Designing an antibody Fv against nitrate reductase

The target is nitrate reductase from Pseudomonadota, possibly a single domain: MLKTTSRNAGKIEAVRQIKDWTRERFGLDDEVPVMVAEVACGLPGCPPIETIVTFWTAPETRHAFKAFKPATDVTVDDLPPSWMKNAIISDRDDLSCC

The starting Fv, numbered sequentially along each chain: VH: EVQLVESGGGLVQPGGSLRLSCSASGFTVNDNTMHWVRQVPGKGLVWISFTLPGGSKTAYADSVRGRFIISRDNAKNTLYLEMNNLRGEDTAVYYCARSRYGFDDWGQGTLVTVSS VL: DIQLTQSPDSLAVSLGERATINCKSSQSVYFDKMRKNMLNWYQQRPGQPPRLLIHWAKKRASGVPDRFSGSGFGTDFTLTITSLQAEDVAIYYCQQWDEPPYTFGQGTKLEIK

This is the structural model for those sequences.
Amino acid sequence: MLKTTSRNAGKIEAVRQIKDWTRERFGLDDEVPVMVAEVACGLPGCPPIETIVTFWTAPETRHAFKAFKPATDVTVDDLPPSWMKNAIISDRDDLSCC
Amino acid sequence: EVQLVESGGGLVQPGGSLRLSCSASGFTVNDNTMHWVRQVPGKGLVWISFTLPGGSKTAYADSVRGRFIISRDNAKNTLYLEMNNLRGEDTAVYYCARSRYGFDDWGQGTLVTVSS
Amino acid sequence: DIQLTQSPDSLAVSLGERATINCKSSQSVYFDKMRKNMLNWYQQRPGQPPRLLIHWAKKRASGVPDRFSGSGFGTDFTLTITSLQAEDVAIYYCQQWDEPPYTFGQGTKLEIK
């Protein structure tokens, strides 16, 4: 219980940090939601936990990227550089595991 | 300052072709979602087409699909609309627009008249 | 396709008074991934291109006077112009930007009484 609660608090803080970094990196308006989720992967050669970041700048324009580590391990250097904003546009609604 | 300037409108016969240009300044066309919107004189606005940044996706209204082609020339910072097999119902003022959180920036429009 | 119906088709309002324009969509234009109503308002003065006034149903675009305001949710939206000025004579359009084709309302003509 306490260990799970402490881990959840750390994850909540990490998720908030990733959202803030993403808005700053890609010049997003304060009101643009940024979704951060962890995905478990059991495939050989893949990390067991990956972090997916998704945001829409318009209904037809979905951006997504992955960090191949848990949210608590993500650093600002794991984000794509600002010039890749258009390169991370994707029509697919979900990203598969590694 | 952001500016969009359309050109290439004129009189054309039914079945003919025309290419519209939209010259942009103050921003990079390739980094922005761009649209064409038309307006029959004295009537309302009708969306025609978009192209996403980098040209990763395009879309068209059903009334023009298969006849109109949206494209861009990044070296000239210019958006195009190639219009083929033109019909009387295509007669309108054609606007290009850049969208950000709405269609924020519009050109002045260019008139296309399709008449025999 | 999403149909947008504006009301009234035209109205005449005295200088300094309030004008209210309604826009109703045939289905919700709330885009849950952005948590926004994808509804825009435009002003088109005679002989000019459209000008964006409001996006996300209620947020004023840069440089738009605060006498313009938008409200609404889902299918029912309102543009309100307070303290009407002579330069506000125009046709006003709502637009949904939720799904292609991005449809516009038929327009509302605003005149000075």

All structures and binding outcomes here are computed predictions, not measurements.

Q: Are heavy-chain F50R and light-chain D98L likely to strengthen binding?

A: Yes, likely. In CDR-H2, arginine turns a packing contact with target E60 into a salt bridge. In CDR-L3, leucine rests against target P59, a nonpolar ring that aspartate only grazed. Either edit may help, and both enter the current lead.

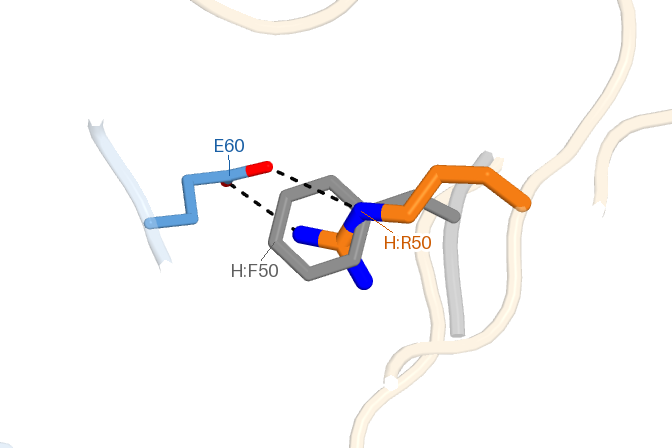
Heavy-chain F50R beside target E60, with the old side chain gray, the new one orange and the target blue. Dashes in these pictures mark polar contacts in a single prediction; only those that persist from model to model count as bonds in the text.

Q: What do heavy-chain R50F and light-chain M34L do to binding?

A: They leave predicted binding about unchanged. Phenylalanine gives up the salt bridge to target E60, but heavy-chain K57 switches there from target D91, perhaps compensating. The CDR-L1 leucine keeps target W56 and A58 while trading T57 for V32. Neither edit is kept.

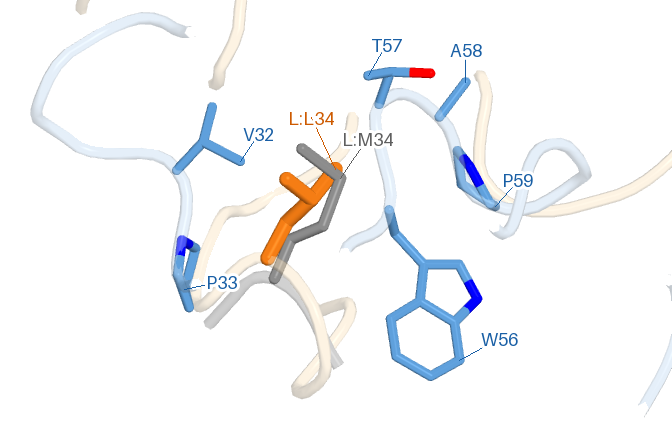
Light-chain M34L near target V32, W56, T57 and A58.

Q: Is it true that heavy-chain Y101K and light-chain F31M would leave binding unaffected?

A: No, predicted binding drops, and the current lead stays. The CDR-H3 tyrosine lies against target D29 and V32 and hydrogen-bonds to the D29 backbone, whereas lysine finds no lasting partner. Methionine preserves the CDR-L1 contacts with target W56 and P59, though it may share responsibility.

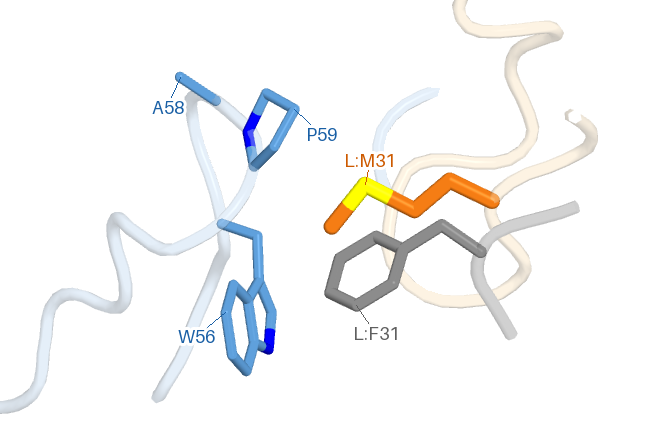
Light-chain F31M near target W56, A58 and P59.

Q: Relative to the current lead, is the variant with light-chain R35G and K59R tighter or looser?

A: Neither; predicted affinity is similar, so it is set aside. Glycine loses contact with target P33, while the CDR-L2 arginine adds target D30 to the salt bridges with D29 and E31. The effects may cancel, or both may be small.

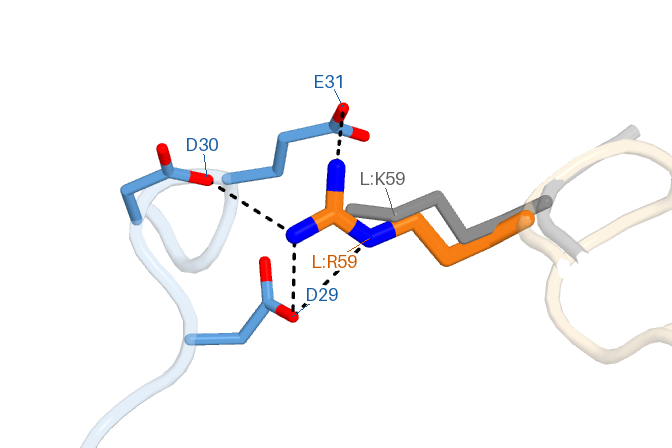
Light-chain K59R beside target D29, D30 and E31.

Q: Are heavy-chain R100S and Y101E, with light-chain Y102S, likely to strengthen binding?

A: No, they are probably neutral, and none is kept. Heavy-chain position 100 still only brushes target T57. Glutamate loses the tyrosine's hold on target D29 and V32, and the light-chain serine loses a hydrogen bond to target E60. Light-chain K36 gains a salt bridge to target D29, but the contacts do not readily explain this tolerance.

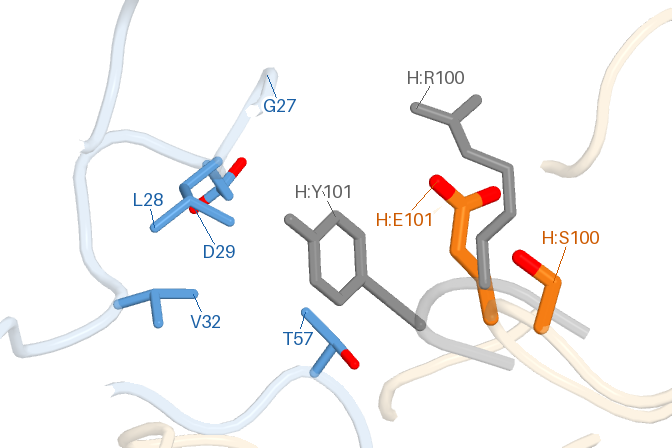
Heavy-chain Y101E and R100S near target D29, V32 and T57.

Q: How do heavy-chain D104E and light-chain W97R affect binding?

A: They enhance predicted binding, and both join the current lead. In CDR-L3, a tryptophan against target A58 becomes an arginine that takes over the salt bridge to target E60 from heavy-chain R50. Positive charge may be better placed here, although D104E, which makes no stable target contact, could contribute indirectly.

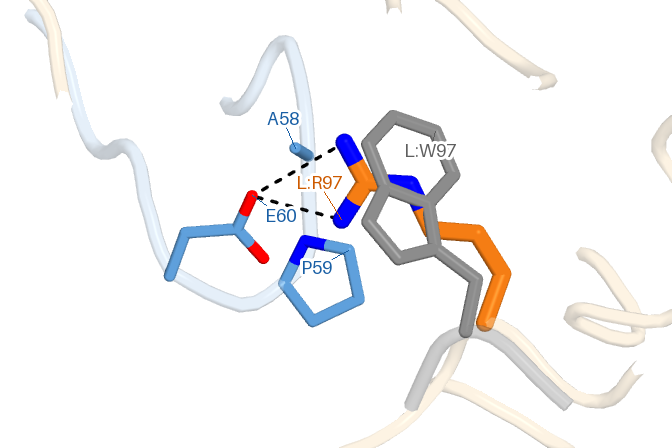
Light-chain W97R near target A58, P59 and E60.

Q: Would light-chain F31V and K36H leave binding unaffected?

A: No, binding is expected to drop, so both are discarded. The smaller valine reaches target P59 but no longer W56. Histidine replaces a salt bridge to target E31 with packing and a backbone hydrogen bond. Lost aromatic contact and lost charge are both plausible costs.

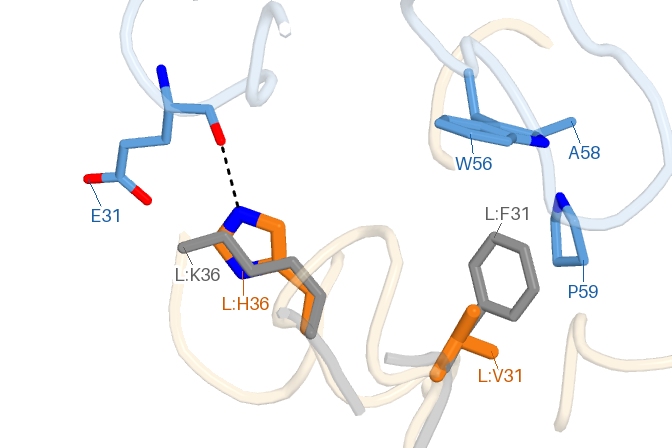
Light-chain F31V and K36H near target E31, W56 and P59.

Q: Do heavy-chain N30D and Y101R, with light-chain L98T, make a tighter or a looser binder?

A: Looser, by prediction, and the current lead stands. Arginine only skims target G27 and D29, losing the tyrosine's packing and hydrogen bond. Threonine largely withdraws from target P59, and aspartate loses a faint contact with target N86. Their shares cannot be separated.

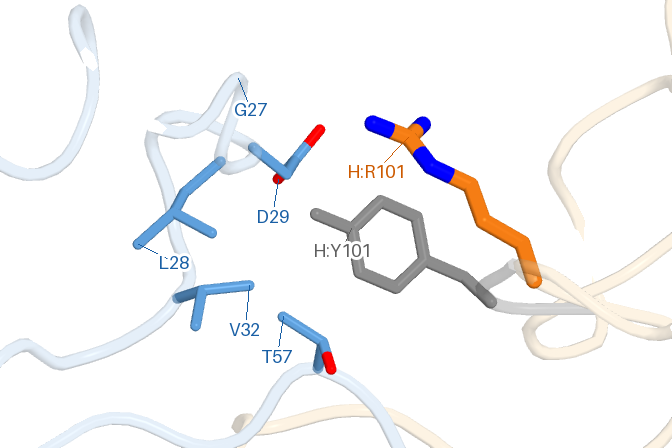
Heavy-chain Y101R near target G27, D29 and V32.

Q: Are heavy-chain D31S, L52V and P53K likely to strengthen binding?

A: No, they probably weaken it and are dropped. Serine keeps only the backbone hydrogen bond to target N86, and lysine exchanges proline's contact with N86 for target T61. Valine still meets target E60. A poorer grip on the helix carrying N86 may be the cause.

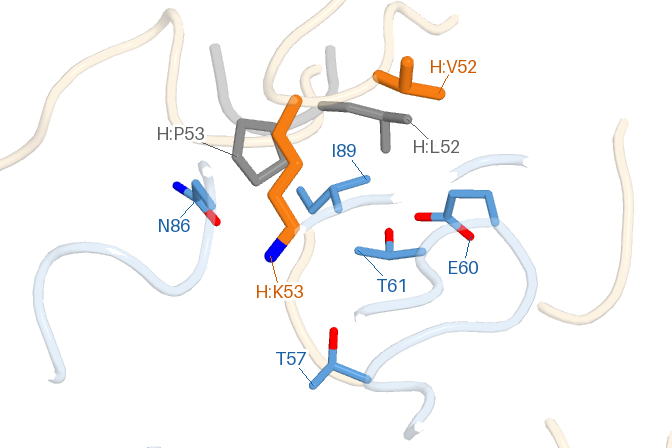
Heavy-chain P53K and L52V near target E60, T61, N86 and I89.

Q: What do heavy-chain D31Y and light-chain F31Y do to binding?

A: They impair modelled binding and are not adopted. The heavy-chain tyrosine loses aspartate's side-chain hydrogen bond to target N86. The light-chain tyrosine keeps target W56 and P59 and adds a hydrogen bond to the P59 backbone, so a gained bond does not guarantee a better design.

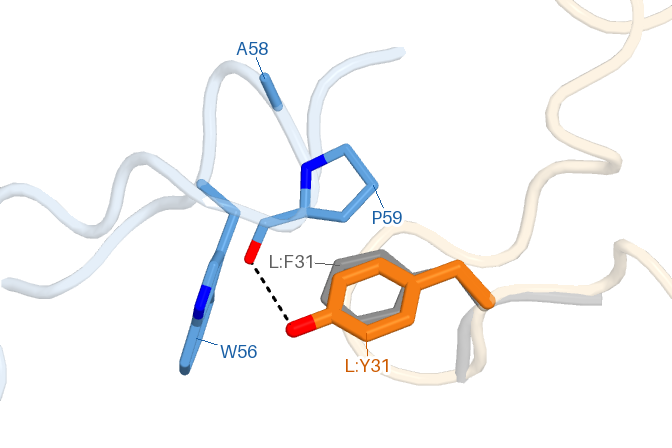
Light-chain F31Y near target W56, A58 and P59.

Q: Is it true that heavy-chain K57N and Y101L, with light-chain K36Q, would leave binding unaffected?

A: No, predicted binding falls, and the current lead remains. The neutral amides forfeit salt bridges to target D91 and E31, though glutamine hydrogen-bonds to E31. Leucine loses the tyrosine's contacts with target D29 and V32. Removing positive charge plausibly suits this acidic surface poorly.

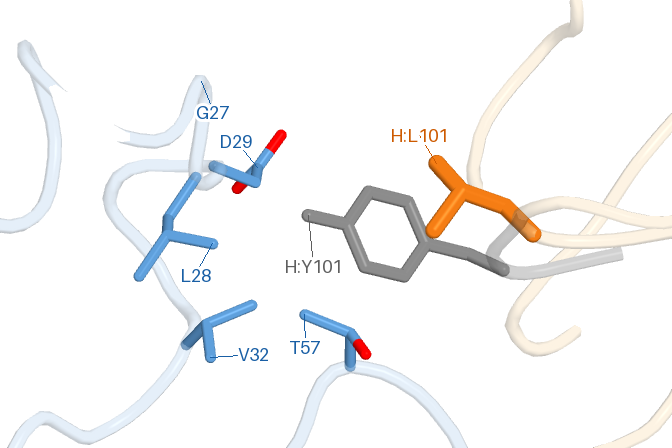
Heavy-chain Y101L near target D29, V32 and T57.

Q: Is the variant with heavy-chain P53Y and light-chain Y102R tighter or looser than the current lead?

A: It is predicted to be looser and is passed over. Tyrosine keeps proline's contact with target N86 but loses I89. Arginine turns a hydrogen bond to target E60 into a salt bridge, perhaps redundant because light-chain R97 already supplies one.

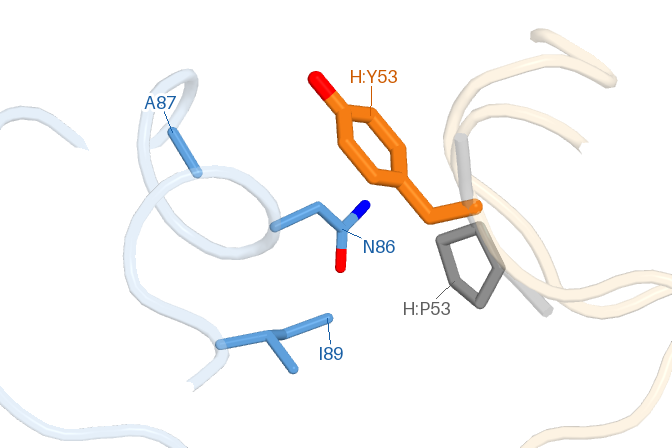
Heavy-chain P53Y near target N86, A87 and I89.

Q: Are light-chain F31L, L98F and Y102F likely to strengthen binding?

A: No, they probably weaken it greatly, and none is kept. Leucine 31 misses target W56, the bulkier phenylalanine 98 scarcely meets target P59, and phenylalanine 102 lacks the hydroxyl that bonded to target E60. These losses may add up.

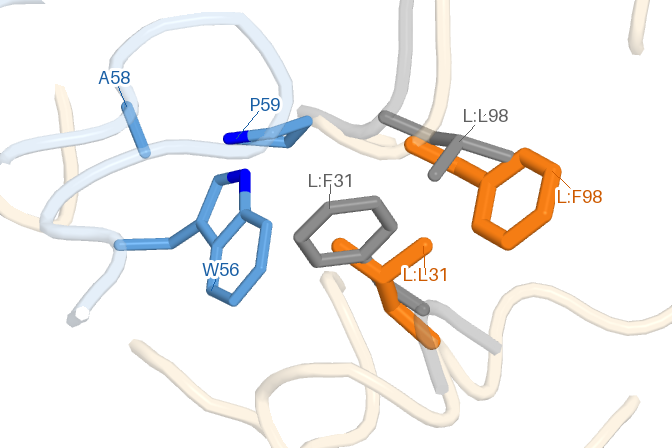
Light-chain F31L and L98F near target W56, A58 and P59.

Q: How do heavy-chain T33A and light-chain K36V affect binding?

A: They sharply impair predicted binding and are discarded. Alanine loses only a glancing contact with target E60. Valine cannot pair with target E31, and light-chain K59 loses its bridge to E31 too, so leaving that acid unpaired is a likely cost.

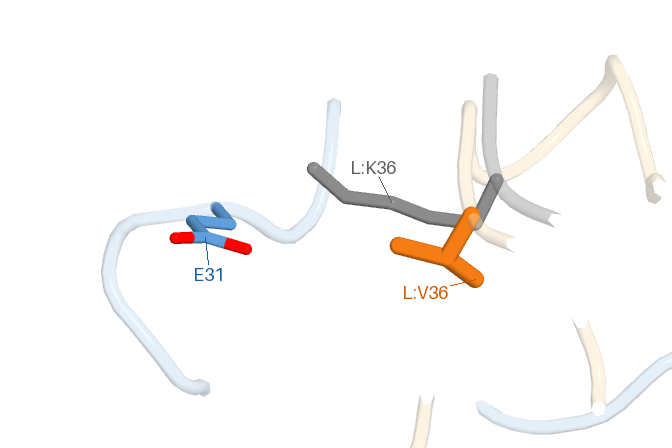
Light-chain K36V beside target E31.

Q: Would light-chain K33I and M38F leave binding unaffected?

A: No, computed binding drops steeply, and the current lead holds. Like the CDR-L1 residues they replace, isoleucine touches target W56 and phenylalanine touches target P59. The contacts do not explain the loss.

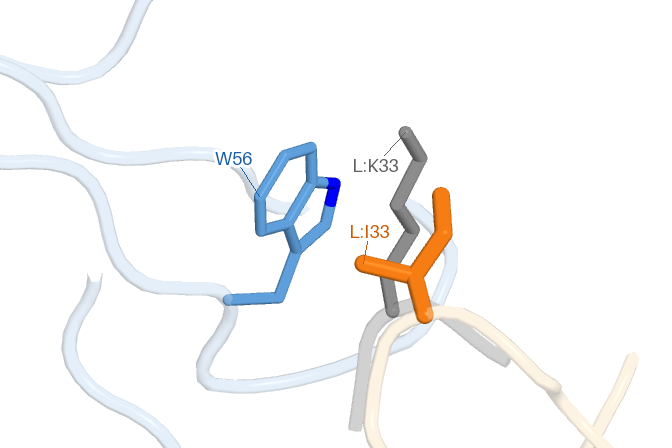
Light-chain K33I beside target W56.

Q: Do heavy-chain N30Q and light-chain M38V give a tighter or a looser binder?

A: Much looser, by prediction, so neither is kept. Glutamine loses a marginal contact with target N86, while valine still meets target P59. Together with the previous step, this suggests that flexible methionine fits best here, though neither step isolates it.

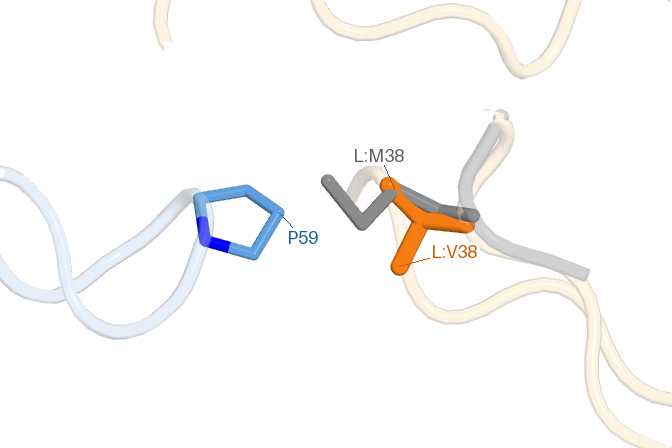
Light-chain M38V beside target P59.

Q: Are heavy-chain T33Q, G54Y and G102D likely to strengthen binding?

A: Yes, likely, and all three join the current lead. In CDR-H1, the longer glutamine hydrogen-bonds to target E60, which threonine hardly reached. In CDR-H2, tyrosine covers target N86 and A87, where glycine offered no contact. Aspartate finds no stable target partner. The gains apparently outweigh lost packing of heavy-chain L52 on target E60 and light-chain L98 on target P59.

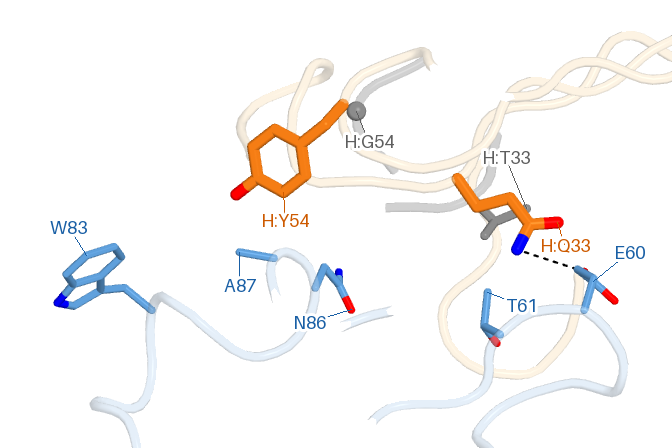
Heavy-chain G54Y and T33Q near target E60, N86 and A87.

The best design carries heavy-chain T33Q, F50R, G54Y, G102D and D104E with light-chain W97R and D98L. It is predicted to bind far better than the start, and its interface is modelled with confidence.

Its sequence: VH: EVQLVESGGGLVQPGGSLRLSCSASGFTVNDNQMHWVRQVPGKGLVWISRTLPYGSKTAYADSVRGRFIISRDNAKNTLYLEMNNLRGEDTAVYYCARSRYDFEDWGQGTLVTVSS VL: DIQLTQSPDSLAVSLGERATINCKSSQSVYFDKMRKNMLNWYQQRPGQPPRLLIHWAKKRASGVPDRFSGSGFGTDFTLTITSLQAEDVAIYYCQQRLEPPYTFGQGTKLEIK

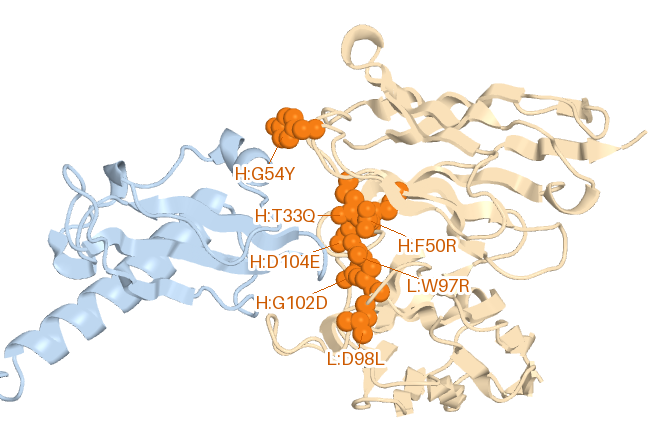
The final complex, with the target pale blue, the binder pale orange and side chains that differ from the start as orange spheres.

Q: What does this target want from a binder?

A: The predictions favor well-placed positive and polar partners for its acidic loops. Target E60 takes a salt bridge from light-chain R97 and hydrogen bonds from heavy-chain Q33 and light-chain Y102. Light-chain K36 and K59 serve the target's D29 and E31 patch, and heavy-chain K57 pairs with target D91.

They also favor aromatic or flexible nonpolar side chains along target W56 to P59, supplied by light-chain F31, M34 and M38. Around target N86, they favor the rings of heavy-chain P53 and Y54, with hydrogen bonding from heavy-chain D31. Heavy-chain Y101 is worth keeping against target D29 and V32, although one step loses it without evident cost.

The predictions disfavor removing the charge of light-chain K36, replacing light-chain F31 or M38 or heavy-chain P53, and assuming that any added positive charge will help. Because every step combines edits, these preferences for individual positions remain inferences.